# Side-chain replacements in a minibinder against a Chryseobacterium lipocalin-like protein

The site on this lipocalin-like domain-containing protein from Chryseobacterium poses a problem of mixed chemistry. Its strands present aliphatic and aromatic side chains among acids and arginines, so a binder must cover nonpolar surface without stranding the neighboring charges. Every structure and binding outcome described here is computed rather than measured.

Target sequence: MKKIFLSLALVSMAACGSDSETLDIIDPNEASIIGKWYIEKAEVYRSGSQQTQTSFSSECEKKRTHEFKTTNMTSITFAPEGNNCVQTDVVTRNYTFDKANMKFWYEEEQDYPYFITQLTQSNMVMEDRTQDVDGDGTKDIIRRFFNKTH

Starting binder, 72 residues: ETIDAAGRRFSIVREIPGYVIAREIDSADFNPYLIDVRSGRPVSASSASSRRVFRRIARRDPEVRYLLRARL

Structure prediction before any mutation:
């Protein structure tokens, strides 16, 4: 449901009743990382070669979930083991979210923030700009594309 | 430059004594993995059960600490 429409039923001002007056708009698409997410795909931009590689999540990788609550995030991780996809861990980490700058970092890792470059009710794109994925001495950009599970 | 472990293929990032630091090829999980060269068992740097081992190894090597600090 889209919501640019804000209803205020304040009978005292509405001569035509409690029709929807414009008040502070509560946008249901407003940037909210709260919820349970999985990664659909990741893109890596290798700065040394200026090449981008895209990798889609396998069915097993889609079972990994990342649930953001107000101050902590819990990941449930899965990996293949033979022909099975098995749960490998449950990890909870505290984090800070700076919504004004659309970045977050785990406790004690403020120097290594993640940047949220897209956030809707059901989709999130998160960039990690701190890793050297191939060991060539240059920092690369890992862009993860999240979908909300429900 | 690649290594096979547990039926999965990895791109090697760094070799260190007893281990290989790697990232899985054709995977959307770009977290680093630590692969024990004797057992061939890959363990994700994001795993809570392995963070104590990762921290012990990273304490002695600033480059390893850098690789393990940037996680999902």
């Amino acid at each position: 449901m889209k919501k640019i429409f804000l209803s205020l039923a304040l009978v005292s001002m509405a001569a035509c009743g409690s029709d929807s007056e414009t008040l502070d708009i509560i946008d249901p698409n407003e940037a909210s990382i709260i919820g349970k997410w999985y990664i659909e795909k990741a893109e890596v931009y290798r700065s040394g070669s200026q090449q981008t590689q895209t990798s889609f999540s396998s069915e097993c990788e889609k079972k990994r979930t990342h649930e953001f609550k107000t101050t902590n995030m819990t990941s449930i991780t899965f990996a293949p083991e033979g022909n099975n996809c098995v749960q490998t861990d449950v990890v909870t980490r505290n984090y800070t979210f700076d919504k004004a700058n659309m970045k977050f970092w785990y406790e004690e890792e403020q120097d290594y923030p993640y940047f949220i470059t897209q956030l809707t009710q059901s989709n999130m794109v998160m960039e990690d700009r701190t890793q050297d994925v191939d060991g060539d001495g240059t920092k690369d950009i890992i862009r993860r594309f999240f979908n909300k599970t429900h | 430059e690649t290594i096979d472990a547990a039926g999965r293929r990895f791109s090697i990032v760094r070799e260190i004594p007893g281990y290989v630091i790697a990232r899985e090829i054709d995977s959307a999980d770009f977290n680093p993995y630590l692969i024990d060269v004797r057992s061939g068992r890959p363990v994700s740097a994001s795993s809570a059960s392995s963070r104590r081992v990762f921290r012990r190894i990273a304490r002695r090597d600033p480059e390893v600490r850098y690789l393990l600090r940037a996680r999902l």

Target residues are marked as such; all others belong to the binder. Each mutant derives from the parent sequence, the best design up to that point.

## A28L+D29N+L67F+A70V

Loop residue A28 rests against target K41 and S57, and D29 forms a salt bridge with target R64. Helical L67 grazes target D132, while loop residue A70 has no stable partner. Relative to the parent sequence, the replacements are predicted to strongly disfavor complex formation. No reliable binding geometry emerges, so contacts cannot explain the loss, and the starting design is kept.

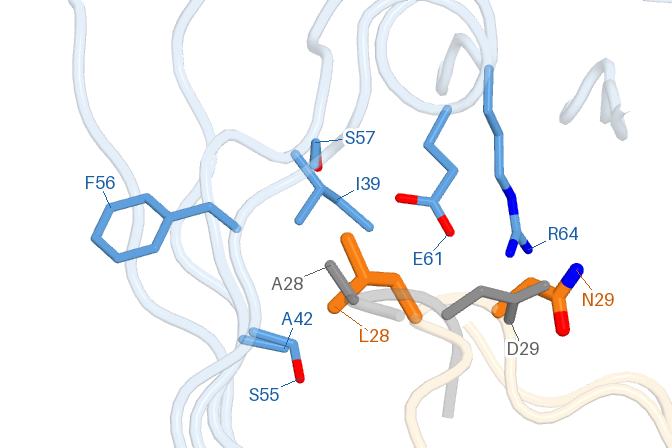
A28L+D29N near target S57, E61 and R64, with old side chains gray, new ones orange and target residues blue. Only one of the repeated predictions is pictured each time, with dashes for its possible hydrogen bonds; a bond that most other predictions lack is treated as absent in the text.

## F30L+Y66D

Loop residue F30 lies on target A42, V44 and I142, and helical Y66 hydrogen-bonds to the backbone of target T130 and D132. The pair appears to improve predicted binding and enters the parent sequence. L30 keeps the same nonpolar partners, D66 only brushes target K139, and R69 gains a hydrogen bond to target Y112. Leucine may fit the patch more comfortably, but neither replacement is tested alone.

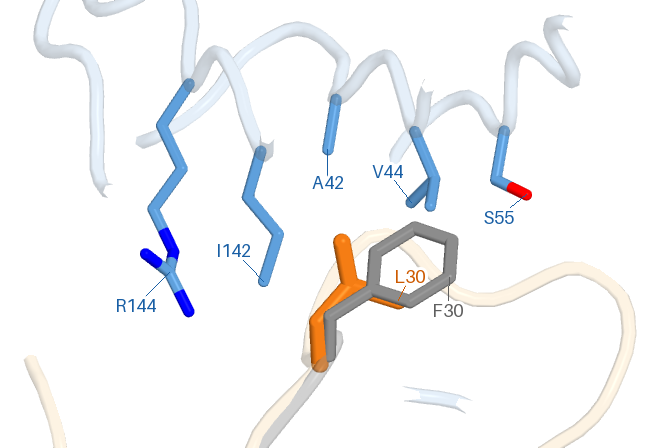
F30L beside target A42, V44 and I142.

## L72P

The C-terminal L72 contacts target H66, Y114, R144 and F146. The computed verdict on proline is inconsequential, so leucine stays. P72 retains a backbone hydrogen bond to target Y114 but leans on target M73 and Y106, perhaps trading one surface for a comparable one.

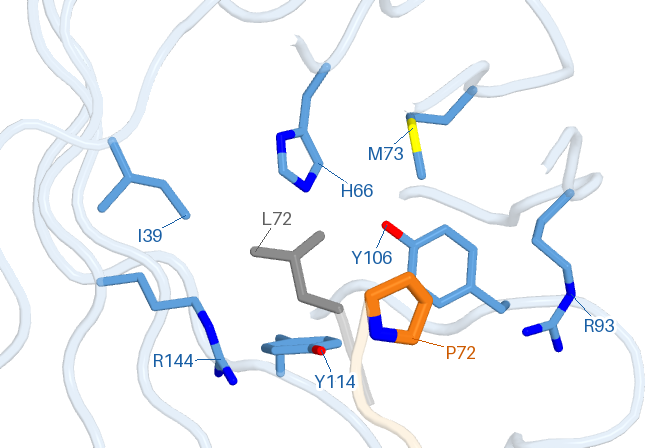
L72P among target M73, Y106 and Y114.

## A28Y+A70F

A28 sits against target K41 and S57, while A70 skims target R93 and E109. Bearing both aromatic replacements, the binder is predicted to bind far less strongly, and neither is retained. Y28 reaches target I39, S57, E61 and R64, the F70 backbone bonds to target R93, and R8 leaves target P80. The added bulk may disturb how the binder seats.

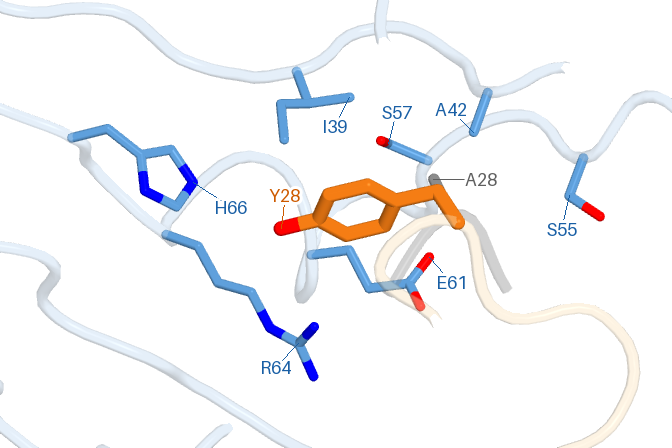
A28Y with target I39, S57, E61 and R64.

## A28R

Here only A28, next to target K41 and S57, is replaced. In the modelled complex the mutant binds much less strongly than the parent sequence, which is kept. R28 spreads over target I39, S55 and F56 and hydrogen-bonds to target S57 and E61, but brings its positive charge near target R64. L30 also loses target A42. Crowding and repulsion probably outweigh the new contacts.

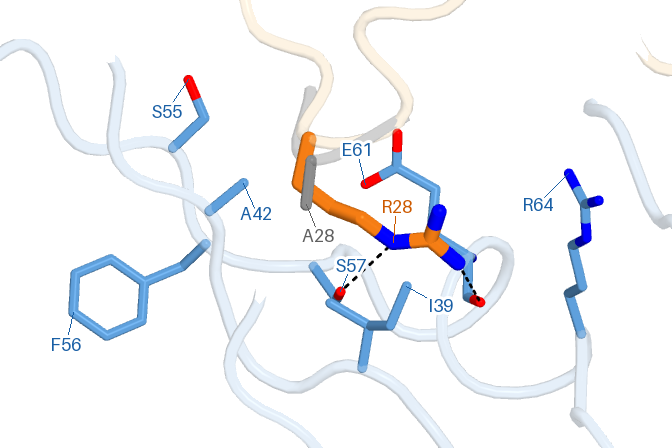
A28R near target F56, S57, E61 and R64.

## D29S+R71Q

D29 pairs with target R64. R71, in the terminal loop, forms salt bridges with target E109 and D128 and hydrogen bonds with target Y112, Y114 and T130. Essentially no effect on affinity is expected, and the parent sequence stands. The binder shifts: S29 hydrogen-bonds to target E61, Q71 grazes target R93, and R51 pairs with target D89. New polar contacts plausibly offset those surrendered.

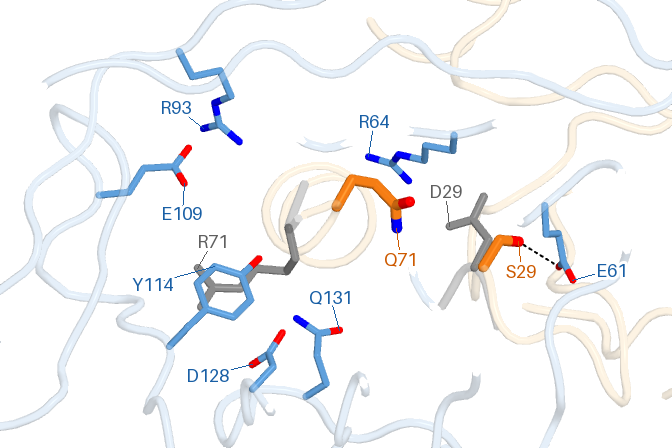
D29S+R71Q with target E61, R64, R93, E109 and D128.

## R23L+S46E+L67I+R71T

Strand residue R23 bonds to the backbone of target V133, and loop residue S46 brushes target V91. L67 touches target D132, and R71 holds its polar network. Against the parent sequence, this set seems to sharply disfavor modelled complex formation and is dropped. E46 gains a salt bridge to target R64, but L23 and I67 disengage and T71 makes only a backbone bond to target Y114. The loss cannot be assigned to one replacement.

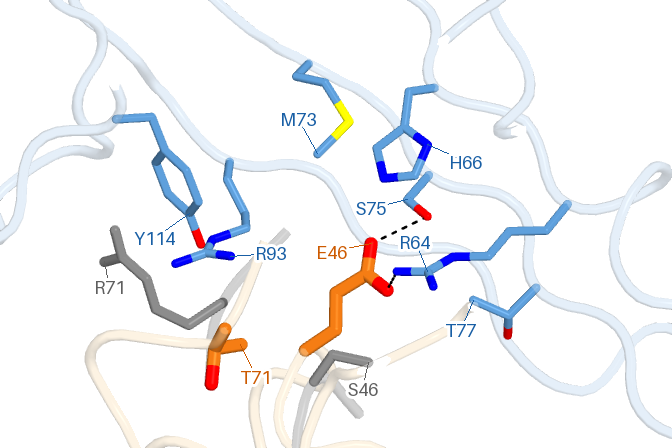
S46E+R71T near target R64, S75 and Y114.

## R71G

R71, bridging target E109 and D128 and lying along target Y112, Y114 and Q131, loses its side chain. This appears to improve computed binding, and G71 is carried forward. Its backbone bonds to target Y106, while D29, A45 and S46 gain hydrogen bonds to target R144, R93 and R64, respectively. Glycine may let the terminus settle in a way that arginine, glutamine and threonine do not.

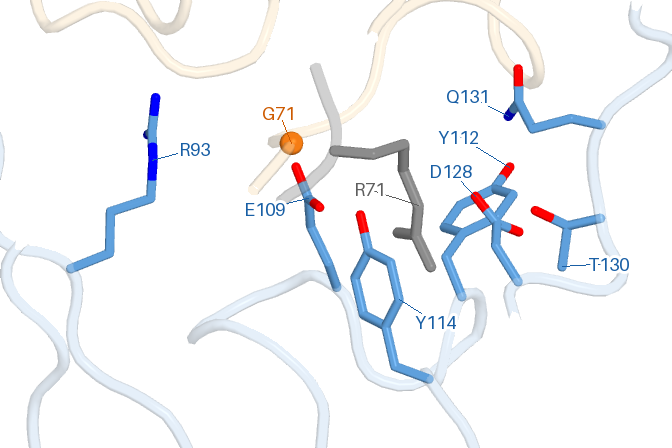
R71G among target E109, Y112, Y114 and D128.

## L30V+L34A+A48T+L72P

L30 covers target A42, V44 and I142, while strand residue L34 has no lasting target contact. Loop residue A48 meets target D89 and V91, and L72 lies on target Y114, M126 and R144. The predicted verdict is beneficial, and this mutant becomes the parent sequence.

V30 keeps only target I142, A34 remains unengaged, and T48 adds a side-chain hydrogen bond to target D89. P72 nestles among target H66, M73, Y106, Y114, M126, R144 and F146. Proline is neutral when it follows R71, so its broader fit here may depend on G71, although its share of the gain is unknown.

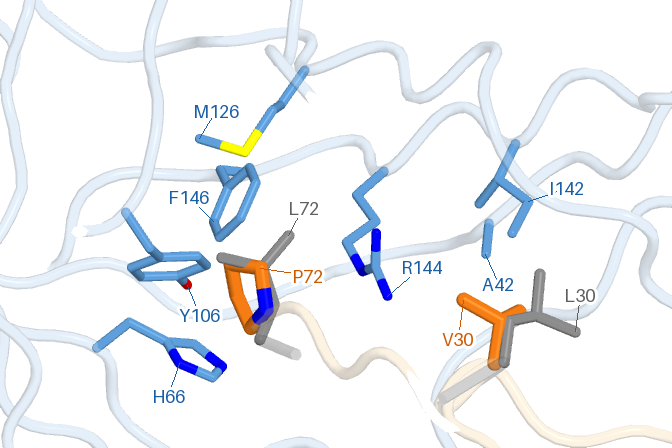
L30V+L72P with target Y106, M126, I142, R144 and F146.

## L67Q+A70P

L67 rests on target D132, and the A70 backbone bonds to target R93. With these replacements the binder is expected to bind less strongly, so both are discarded. Those contacts persist and P70 adds a backbone bond to target Y114, but P72 loses target Y106. Another proline may overconstrain the terminus, though Q67 could also contribute.

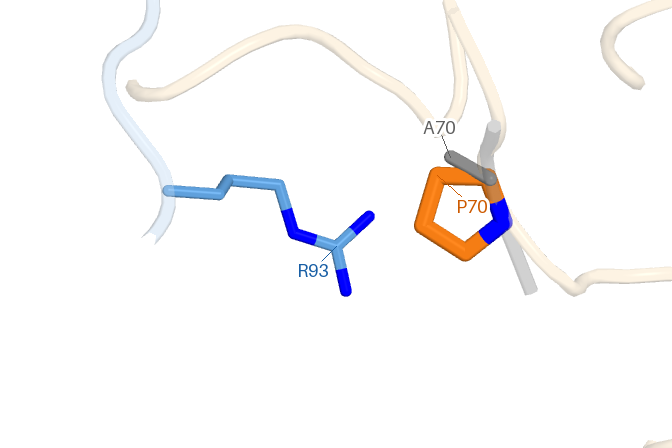
A70P beside target R93.

## T48N+R69G

T48 hydrogen-bonds to target D89, and loop residue R69 engages target Y112, T130 and Q131. The mutant's predicted binding is weaker than that of the parent sequence, which remains in place. N48 touches only target V91, and G69 keeps just a backbone bond to target Q131. S47 and S49 also lose bonds to target D89, suggesting that both polar attachments loosen.

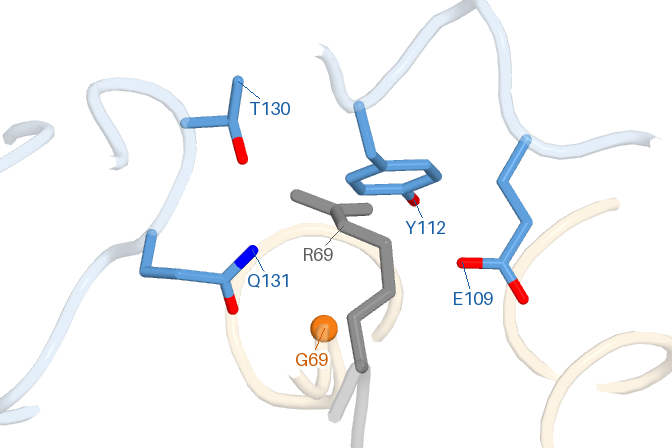
R69G near target Y112, T130 and Q131.

## A28L

A28 contacts target K41 and S57, with its backbone now bonded to target E61. Compared with the parent sequence, leucine is predicted to heavily disfavor complex formation, and alanine stays. No dependable pose results, so a shortage of room is only an inference. This replacement could by itself account for the first mutant's outcome.

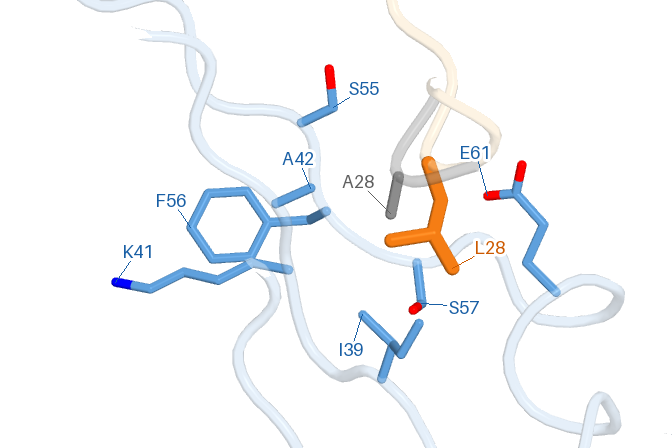
A28L with target K41, S57 and E61.

## D66H+P72Y

D66 lightly touches target Y112, while P72 occupies the aromatic-rich pocket around target Y114 and F146. The pair appears to impair computed binding severely and is not adopted. H66 gains hydrogen bonds to target T130 and Q131, but the Y72 side chain contacts only target H66, M73 and S75. Tyrosine may be too large for the pocket, although its effect is not isolated.

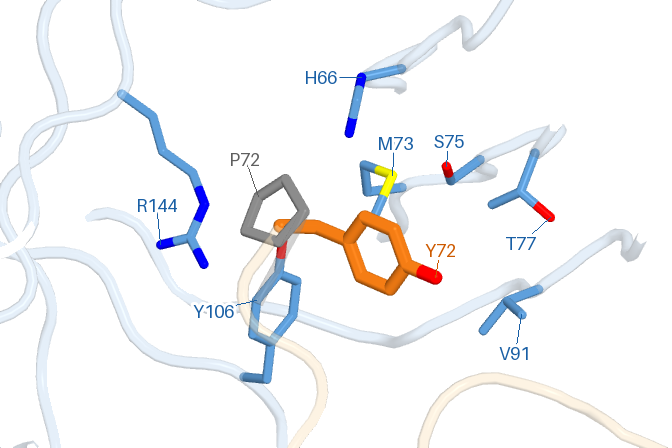
P72Y among target H66, M73, S75 and Y106.

## R14E+D26E+A28I+S49T

Strand residue R14 grazes target G135, and loop residue D26 skims target Q53 and S55. A28 adjoins target K41 and S57, and loop residue S49 hydrogen-bonds to target D89. The modelled verdict is detrimental, leaving the parent sequence unchanged. E14 and E26 make little or no contact, I28 extends to target I39, A42 and F56, and T49 loses the hydrogen bonds. Bulk at 28 and the looser hold on target D89 are both plausible causes.

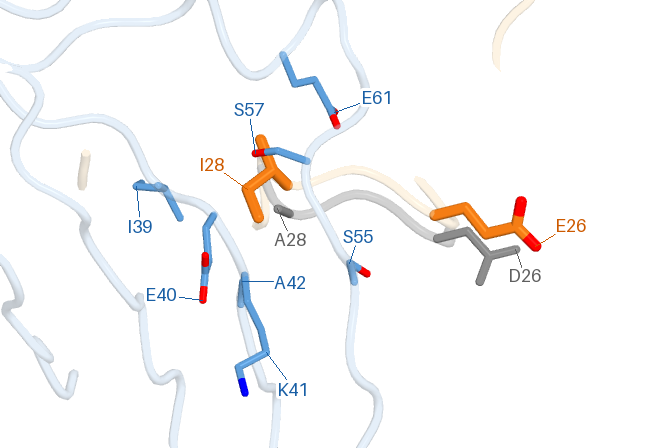
D26E+A28I near target I39, K41, S55 and S57.

## D29A

D29 forms its salt bridge with target R64. Carrying alanine instead, the binder is predicted to bind much less strongly, so aspartate is retained. A29 offers only a backbone bond to target R144, and P72 loses its own bond to that residue. Position 29 probably needs a polar side-chain contact, which serine finds with target E61 in D29S+R71Q.

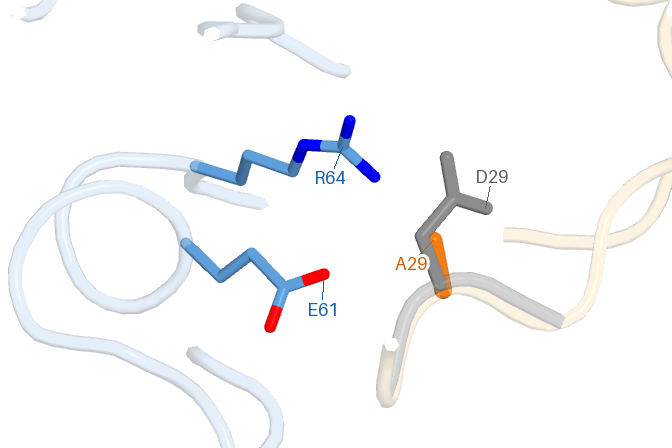
D29A beside target E61 and R64.

## V13L

Strand residue V13 lies against target D134. The expected effect of leucine on affinity is detrimental, and valine is kept. Although longer, L13 merely brushes target V133 and D134. The β-branched valine may better support the strand where it meets this target loop.

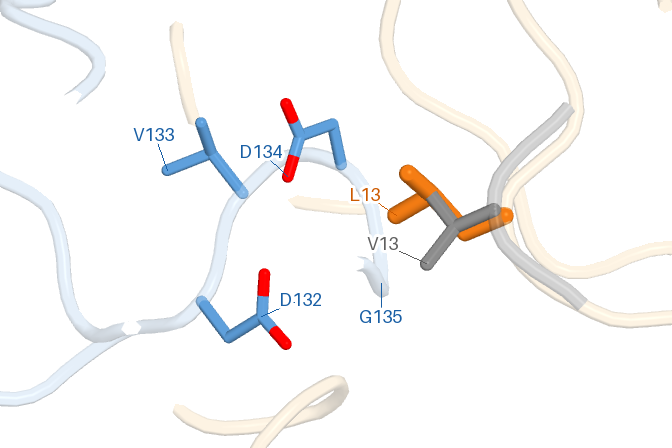
V13L with target V133 and D134.

## The resulting design

The best design carries F30V+L34A+A48T+Y66D+R71G+L72P. It is predicted to bind far better than the starting binder, with a confidently modelled interface.

Final sequence: ETIDAAGRRFSIVREIPGYVIAREIDSADVNPYAIDVRSGRPVSASSTSSRRVFRRIARRDPEVRDLLRAGP

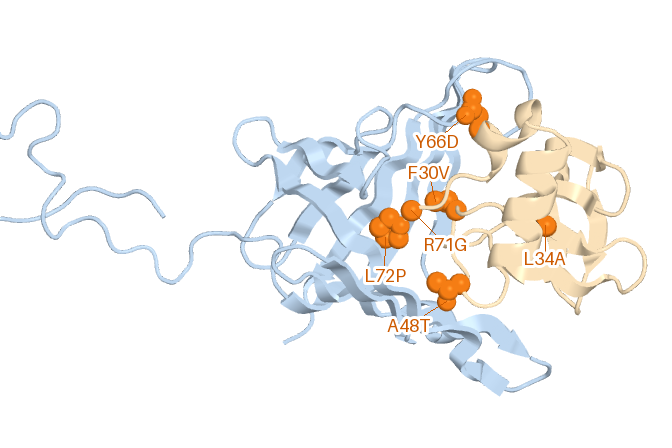
The whole final complex, with the target pale blue, the binder pale orange and side chains that differ from the start as orange spheres.

## What the target wants from a binder

The predictions favor compact side chains at close approaches, supported by polar contacts. Position 28 prefers alanine, as every mutant with a larger residue there fares worse. Position 29 favors aspartate facing target R64, and position 30 accepts a modest aliphatic residue on target I142. At the terminus, the favored arrangement is a flexible G71 followed by P72 in the aromatic-rich pocket.

The models also favor valine at 13. On the less direct evidence of combined replacements, they favor the hydroxyls of S47, T48 and S49 around target D89, and R23 and R69 along the target loop from T130 to V133.

The changes to avoid are bulk at 28, removal of the polar group at 29, and possibly proline at 70 or tyrosine at 72. Extra contacts alone are a poor guide: predicted binding falls when arginine adds them at 28 and rises when glycine gives them up at 71.